The target is a cupin domain-containing protein from Chryseobacterium.

Target sequence: MSTSINNYIVKTEQKEWQPLIEKGIHYEGIFVKSLKFDPEQNRSTTILLKFEPGASYPYHNHPAGEELFILEGDAVIAGGNLKKGDYLYTPPSFKHSVTSENGCIILFIVPEEVEIL

Starting binder sequence: SEEVKKAVEILKKVFDKLAEKSEELPPGTALDLFFQAFDENAKLLSKEEKNEILKELIEYIKESYKESEGTPKEKTVKLILKQAEIYYERNQ

Every structure and binding effect described here is a computational prediction, not a measurement.

## Isoleucine at 82

What does K82I do to the starting binder, the first parent sequence? K82, on helix 4, only grazes the target's E28 and S56.

The predicted effect is neutral, and the parent stays. Isoleucine finds no steady partner, suggesting that this position contributes little.

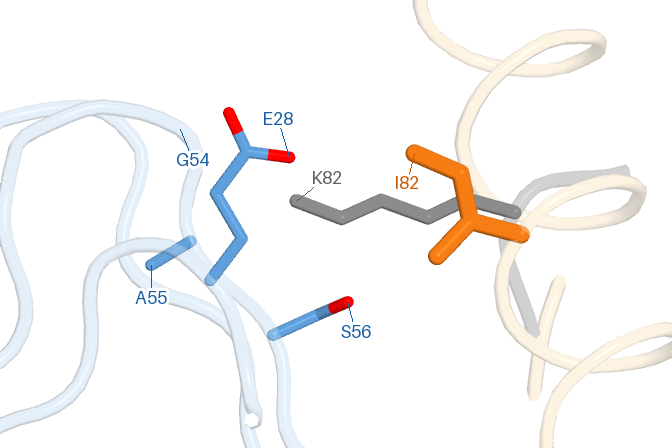
K82I near target E28 and S56, with the old side chain gray, the new one orange and target residues blue. These views use one predicted model apiece and draw its polar contacts as dashes; the discussion ignores those that don't recur across predictions.

## Glutamine at 82

How does K82Q fare, with a polar, uncharged replacement for the lysine that brushes target E28 and S56?

Predicted binding is essentially unchanged, so the mutation is left out. Glutamine also makes no lasting contact, and the positive charge seems dispensable.

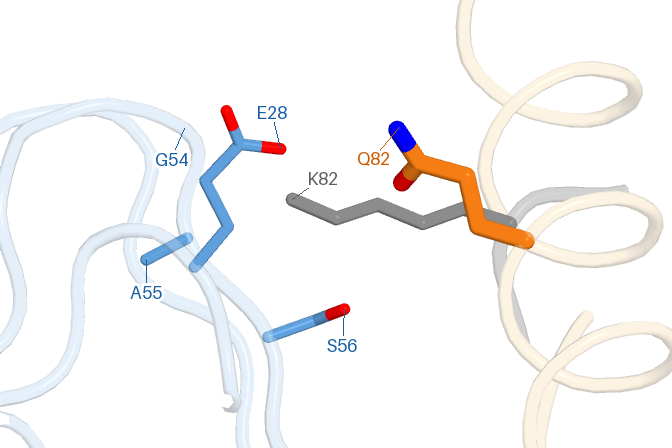
K82Q beside target E28 and S56.

## Glycine at 32

What happens with D32G? On helix 2, D32 rests against target H96 and hydrogen-bonds to the backbone and side chain of S97.

This variant is expected to be a weaker binder and is dropped. It cannot be placed reliably on the target, so its contacts are unknown. Losing the aspartate's hydrogen bonds is a plausible cause.

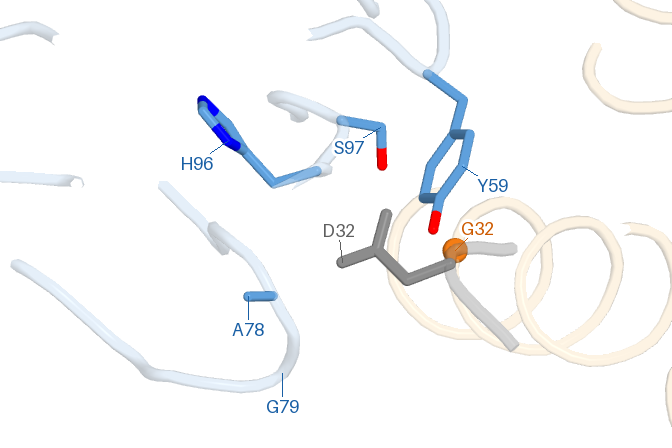
D32G with target H96 and S97.

## Tryptophan at 38

What comes of F38W, which enlarges a helix 2 ring lying against target L117?

The predicted effect is large and positive, and this variant becomes the parent sequence. Tryptophan still meets L117, while binder D32 gains contact with target Y59 and binder I86 with target P58. The larger ring may settle the helices differently, though the contacts do not fully explain the gain.

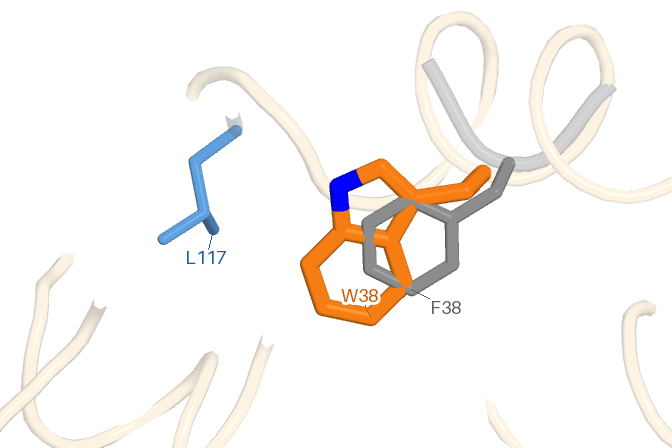
F38W next to target L117.

## Tryptophan at 90

How does R90W compare? R90, on helix 4, forms a salt bridge with target E22, hydrogen-bonds to Y27, touches I25 and I116, and sits near the like-charged K23.

The predicted effect is negligible, and the parent is retained. Tryptophan keeps the I25, I116 and Y27 interactions and adds P58. Extra packing and relief from K23 may offset the lost salt bridge.

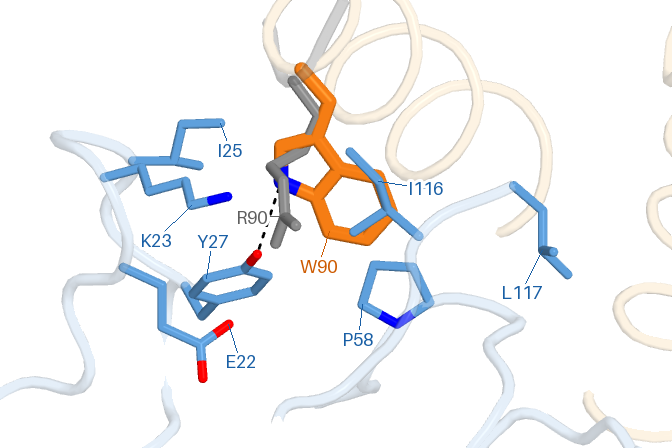
R90W among target E22, K23, I25, Y27, P58 and I116.

## Positions 39, 83 and 90

What does D39E/Q83N/R90W do? D39, on helix 2, forms a salt bridge with target K95. Q83, on helix 4, hydrogen-bonds to target S56 and touches P58, while R90 engages target E22, I25, Y27 and I116.

The combination is expected to be a much stronger binder and becomes the parent sequence. E39 keeps the salt bridge and also lies along K95, N83 preserves the glutamine's contacts, and W90 nestles among I25, Y27, P58 and I116, hydrogen-bonding to Y27. Binder L79 now reaches target T99, although W38 leaves L117. Since R90W alone made little difference, the gain presumably needs one or both of the other mutations.

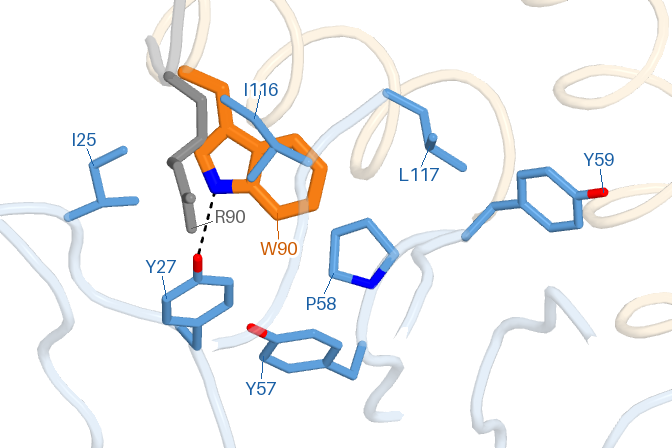
R90W, one of this variant's mutations, with target I25, Y27, P58 and I116.

## Asparagine at 79

What follows from L79N, which makes a polar residue of the helix 4 leucine touching target T99?

The predicted effect is negative, and the mutation is discarded. Asparagine only skims target G54 and S56, and binder W90 loses its Y27 hydrogen bond and P58 contact. A nonpolar side chain probably sits better against the methyl group of T99.

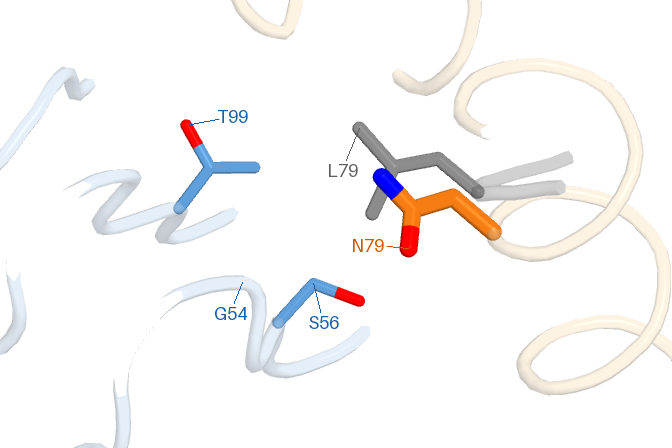
L79N near target G54, S56 and T99.

## Positions 39, 87 and 89

Where does E39D/Y87A/E89K lead? E39 pairs with target K95. On helix 4, Y87 touches target P58 and L117 and hydrogen-bonds to the Y59 backbone, while E89 leans on target I25.

A much weaker binder is expected, so the parent stands. D39 keeps the salt bridge and adds a hydrogen bond to Y59, and K89 still meets I25, but A87 retains only L117. The missing tyrosine is a likely cause, though this variant cannot separate the mutations.

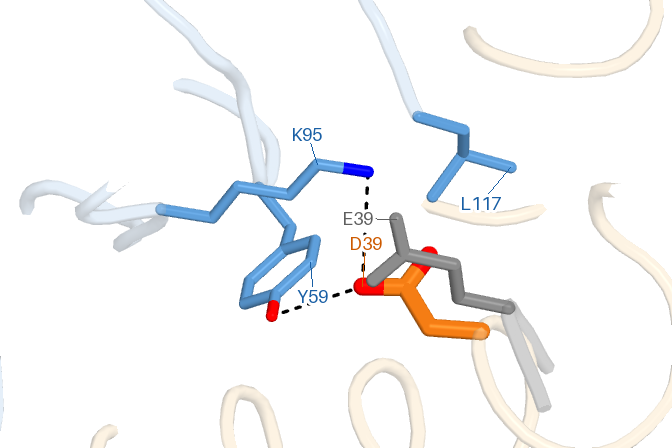
E39D, one of this variant's mutations, with target Y59 and K95.

## Positions 44, 68 and 89

What is the effect of L44N/S68A/E89Q? Neither L44, in a loop, nor S68, on helix 3, has a steady target contact, while E89 touches target I25.

No real change in binding is predicted, and none of these is kept. N44 and A68 remain off the interface, and Q89 still meets I25, a contact that apparently needs no negative charge.

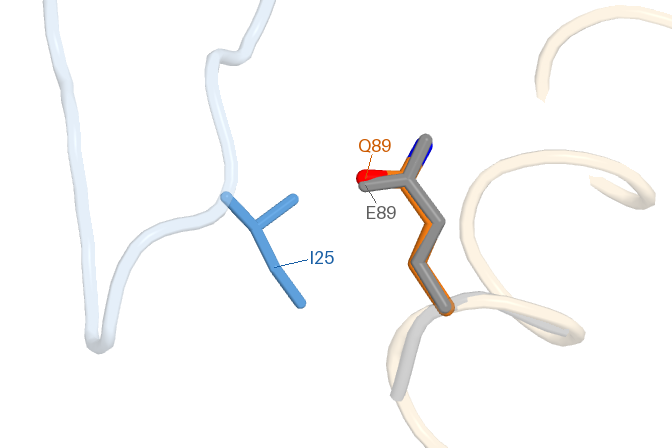
E89Q, one of this variant's mutations, beside target I25.

## Leucine at 28

How does G28L turn out? This helix 2 glycine makes only glancing contact with target S97 and T99.

The predicted effect is strongly negative, and glycine stays. Leucine touches target V76, I77, S97 and T99, but the salt bridge from binder K75 to target E101 disappears. Despite the added contacts, its bulk probably disturbs a close approach between helix and target.

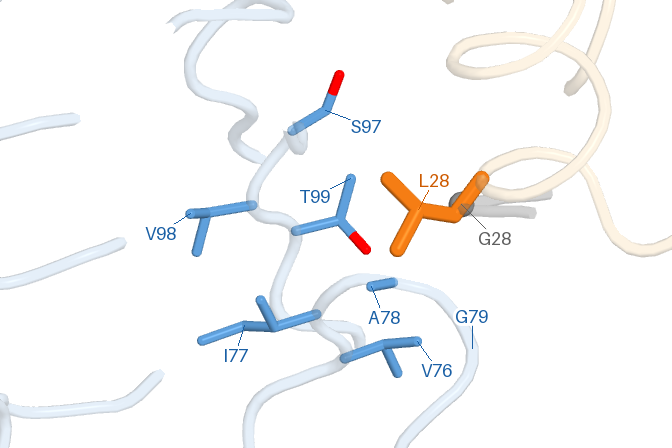
G28L against target V76, I77, S97 and T99.

## Tyrosine at 90

What does W90Y change? The tryptophan contacts target I25, Y27, P58 and I116 and hydrogen-bonds to Y27.

The variant is expected to be a weaker binder and is set aside. Tyrosine reaches only I25 and I116. Its ring seems unable to span the patch or reproduce the hydrogen bond.

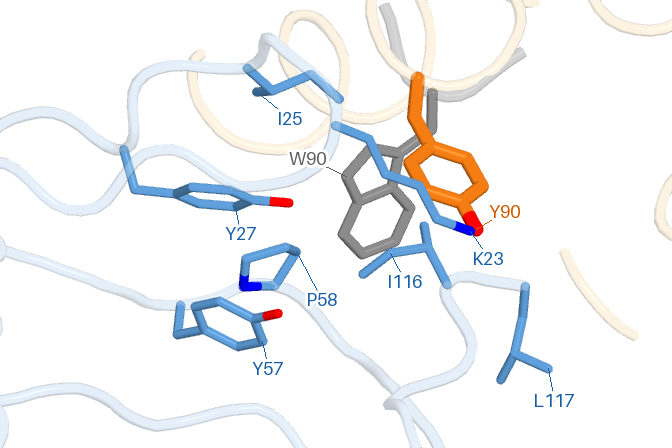
W90Y with target I25, Y27, P58 and I116.

## Glutamate at 36

What about Q36E, which puts a charge on a helix 2 residue resting against target Y59?

The predicted effect is about nil, leaving the parent in place. Glutamate only brushes Y59, so the glutamine's contact is probably a minor one.

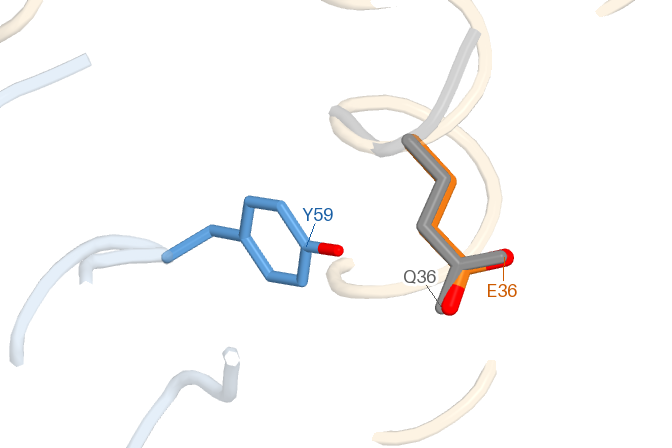
Q36E beside target Y59.

## Positions 31, 43 and 89

How does L31F/K43A/E89K perform? L31, on helix 2, touches target S97. The loop residue K43 lies against target L117 and near the like-charged K95, and E89 meets target I25.

The predicted effect is negative and large, so the set is rejected. F31 spreads across P58, S97 and T99, A43 nearly loses L117, and K89 keeps I25. Binder W90 loses P58. Crowding by phenylalanine could be responsible, but no mutation is isolated.

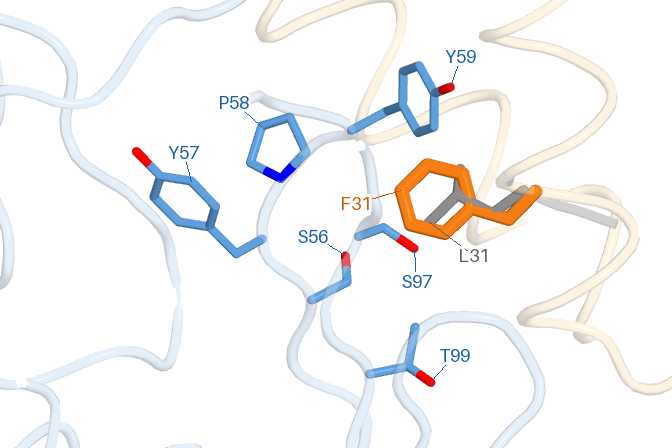
L31F, one of this variant's mutations, near target P58, S97 and T99.

## Arginine at 90

What happens when W90R restores the original residue in place of the ring contacting target I25, Y27, P58 and I116?

This variant is expected to be a far weaker binder and is not kept. Arginine touches only I25 and I116, without regaining its E22 salt bridge, and binder Y87 loses its hold on target P58 and Y59. The same two residues were interchangeable earlier, so tryptophan's value appears to depend on E39, N83 or both.

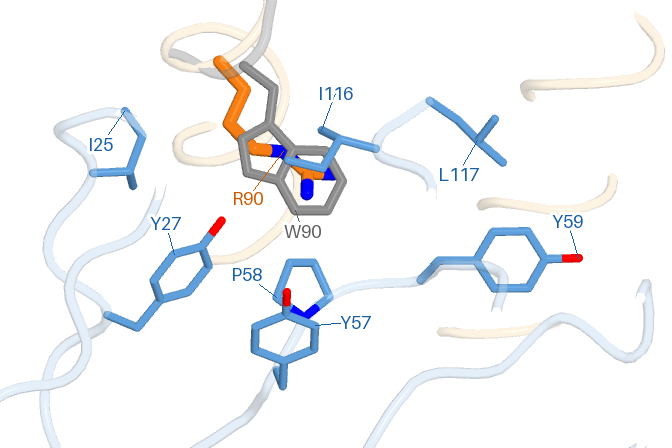
W90R among target I25, Y27, P58 and I116.

## Alanine at 87

What does Y87A do alone? The tyrosine lies against target P58 and L117 and hydrogen-bonds to the Y59 backbone.

A large negative effect is predicted, and tyrosine is retained. Alanine scarcely reaches L117, and binder W90 loses its hydrogen bond to target Y27. Y87 probably both anchors helix 4 and positions its neighbor, and its removal could account for the result of E39D/Y87A/E89K.

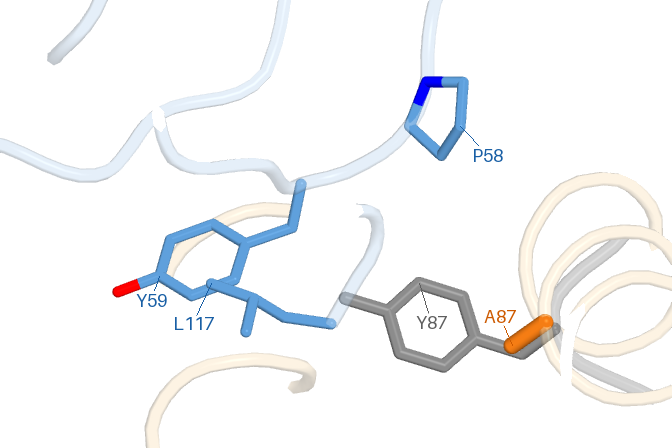
Y87A with target P58, Y59 and L117.

## Lysine at 39

How does E39K compare, reversing the charge of the residue paired with target K95?

The predicted effect is negative, so glutamate stays. Lysine touches target K95 and L117, but the salt bridge gives way to neighboring positive charges, which likely repel each other.

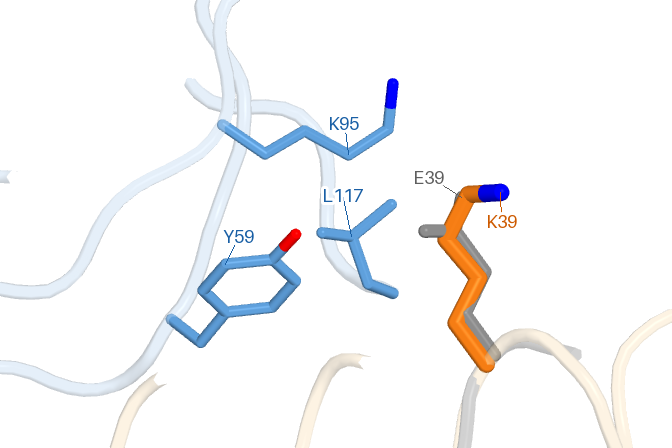
E39K near target K95 and L117.

## Isoleucine at 79

What comes of L79I, which reshapes the side chain lying against target T99?

Binding is expected to be about the same, and the parent is unchanged. Isoleucine keeps T99 and adds target S56. Set beside the asparagine variant, this suggests that nonpolar character matters more than exact shape.

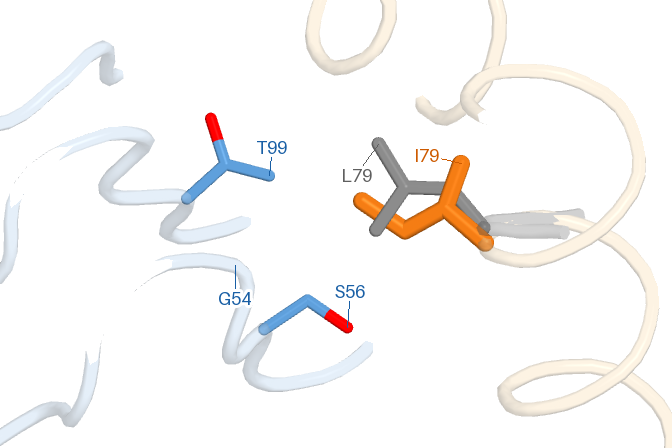
L79I with target S56 and T99.

## Phenylalanine at 32

What does D32F bring? In the current parent, D32 touches target Y59 and hydrogen-bonds to the backbone and side chain of S97.

The result is expected to be a much weaker binder and is passed over. Phenylalanine contacts target Y59, A78 and H96 but cannot make those hydrogen bonds. As with glycine, their loss is the likely cost, and added packing does not repay it.

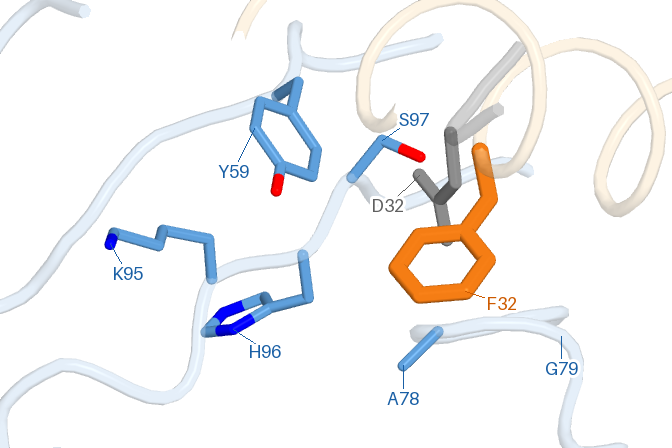
D32F among target Y59, A78, H96 and S97.

## Methionine at 35

How does F35M fare, putting a flexible chain in place of the helix 2 ring against target Y59?

The predicted effect is sharply negative, and phenylalanine remains. Methionine still meets Y59, but the hydrogen bonds from binder N83 to target S56 and from binder W90 to target Y27 vanish. The rigid ring may help hold the wider interface in register.

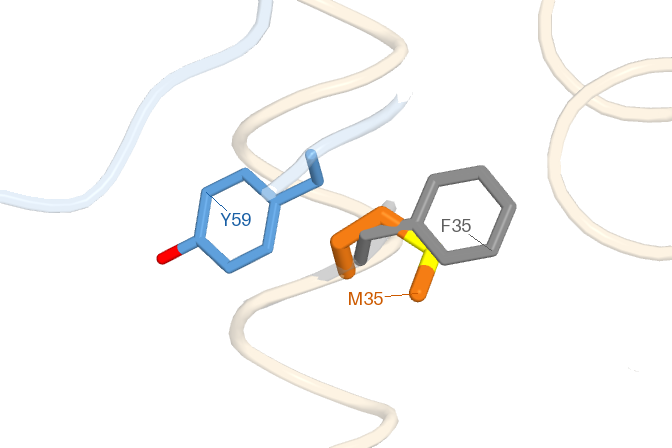
F35M beside target Y59.

## What the target wants

The best design carries F38W/D39E/Q83N/R90W and is expected to be a much stronger binder than the starting sequence, with a confidently predicted interface.

Final binder sequence: SEEVKKAVEILKKVFDKLAEKSEELPPGTALDLFFQAWEENAKLLSKEEKNEILKELIEYIKESYKESEGTPKEKTVKLILKNAEIYYEWNQ

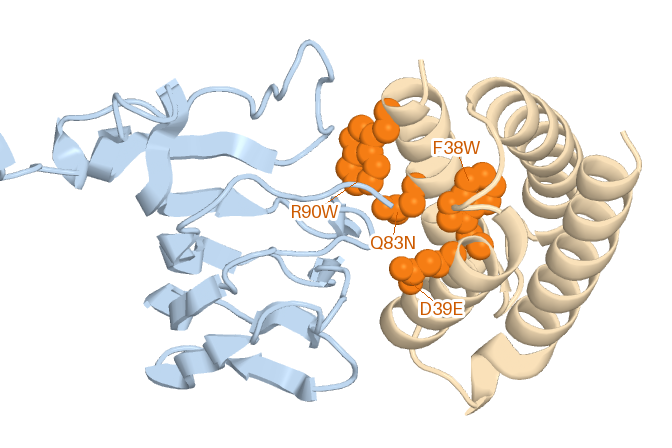
The final complex, with the target pale blue, the binder pale orange and side chains that differ from the start as orange spheres.

On binder helix 2, the predictions favor aspartate at 32 to hydrogen-bond with target S97, phenylalanine at 35 against Y59, and an acidic residue at 39 opposite K95. They also favor tryptophan at 38, perhaps indirectly, since it has no steady target contact in the final model.

On helix 4, they favor a nonpolar side chain at 79 against target T99, tyrosine at 87 for P58, L117 and the Y59 backbone, and tryptophan at 90 across I25, Y27, P58 and I116. That tryptophan shows its advantage in the company of E39 and N83, the latter hydrogen-bonding to target S56.

Binder positions 36, 44, 68, 82 and 89 tolerate some substitutions. The predictions argue against bulk at 28, a positive charge at 39, a small polar residue at 79, losing the hydrogen bonds at 32, and shrinking or removing the rings at 35, 87 and 90.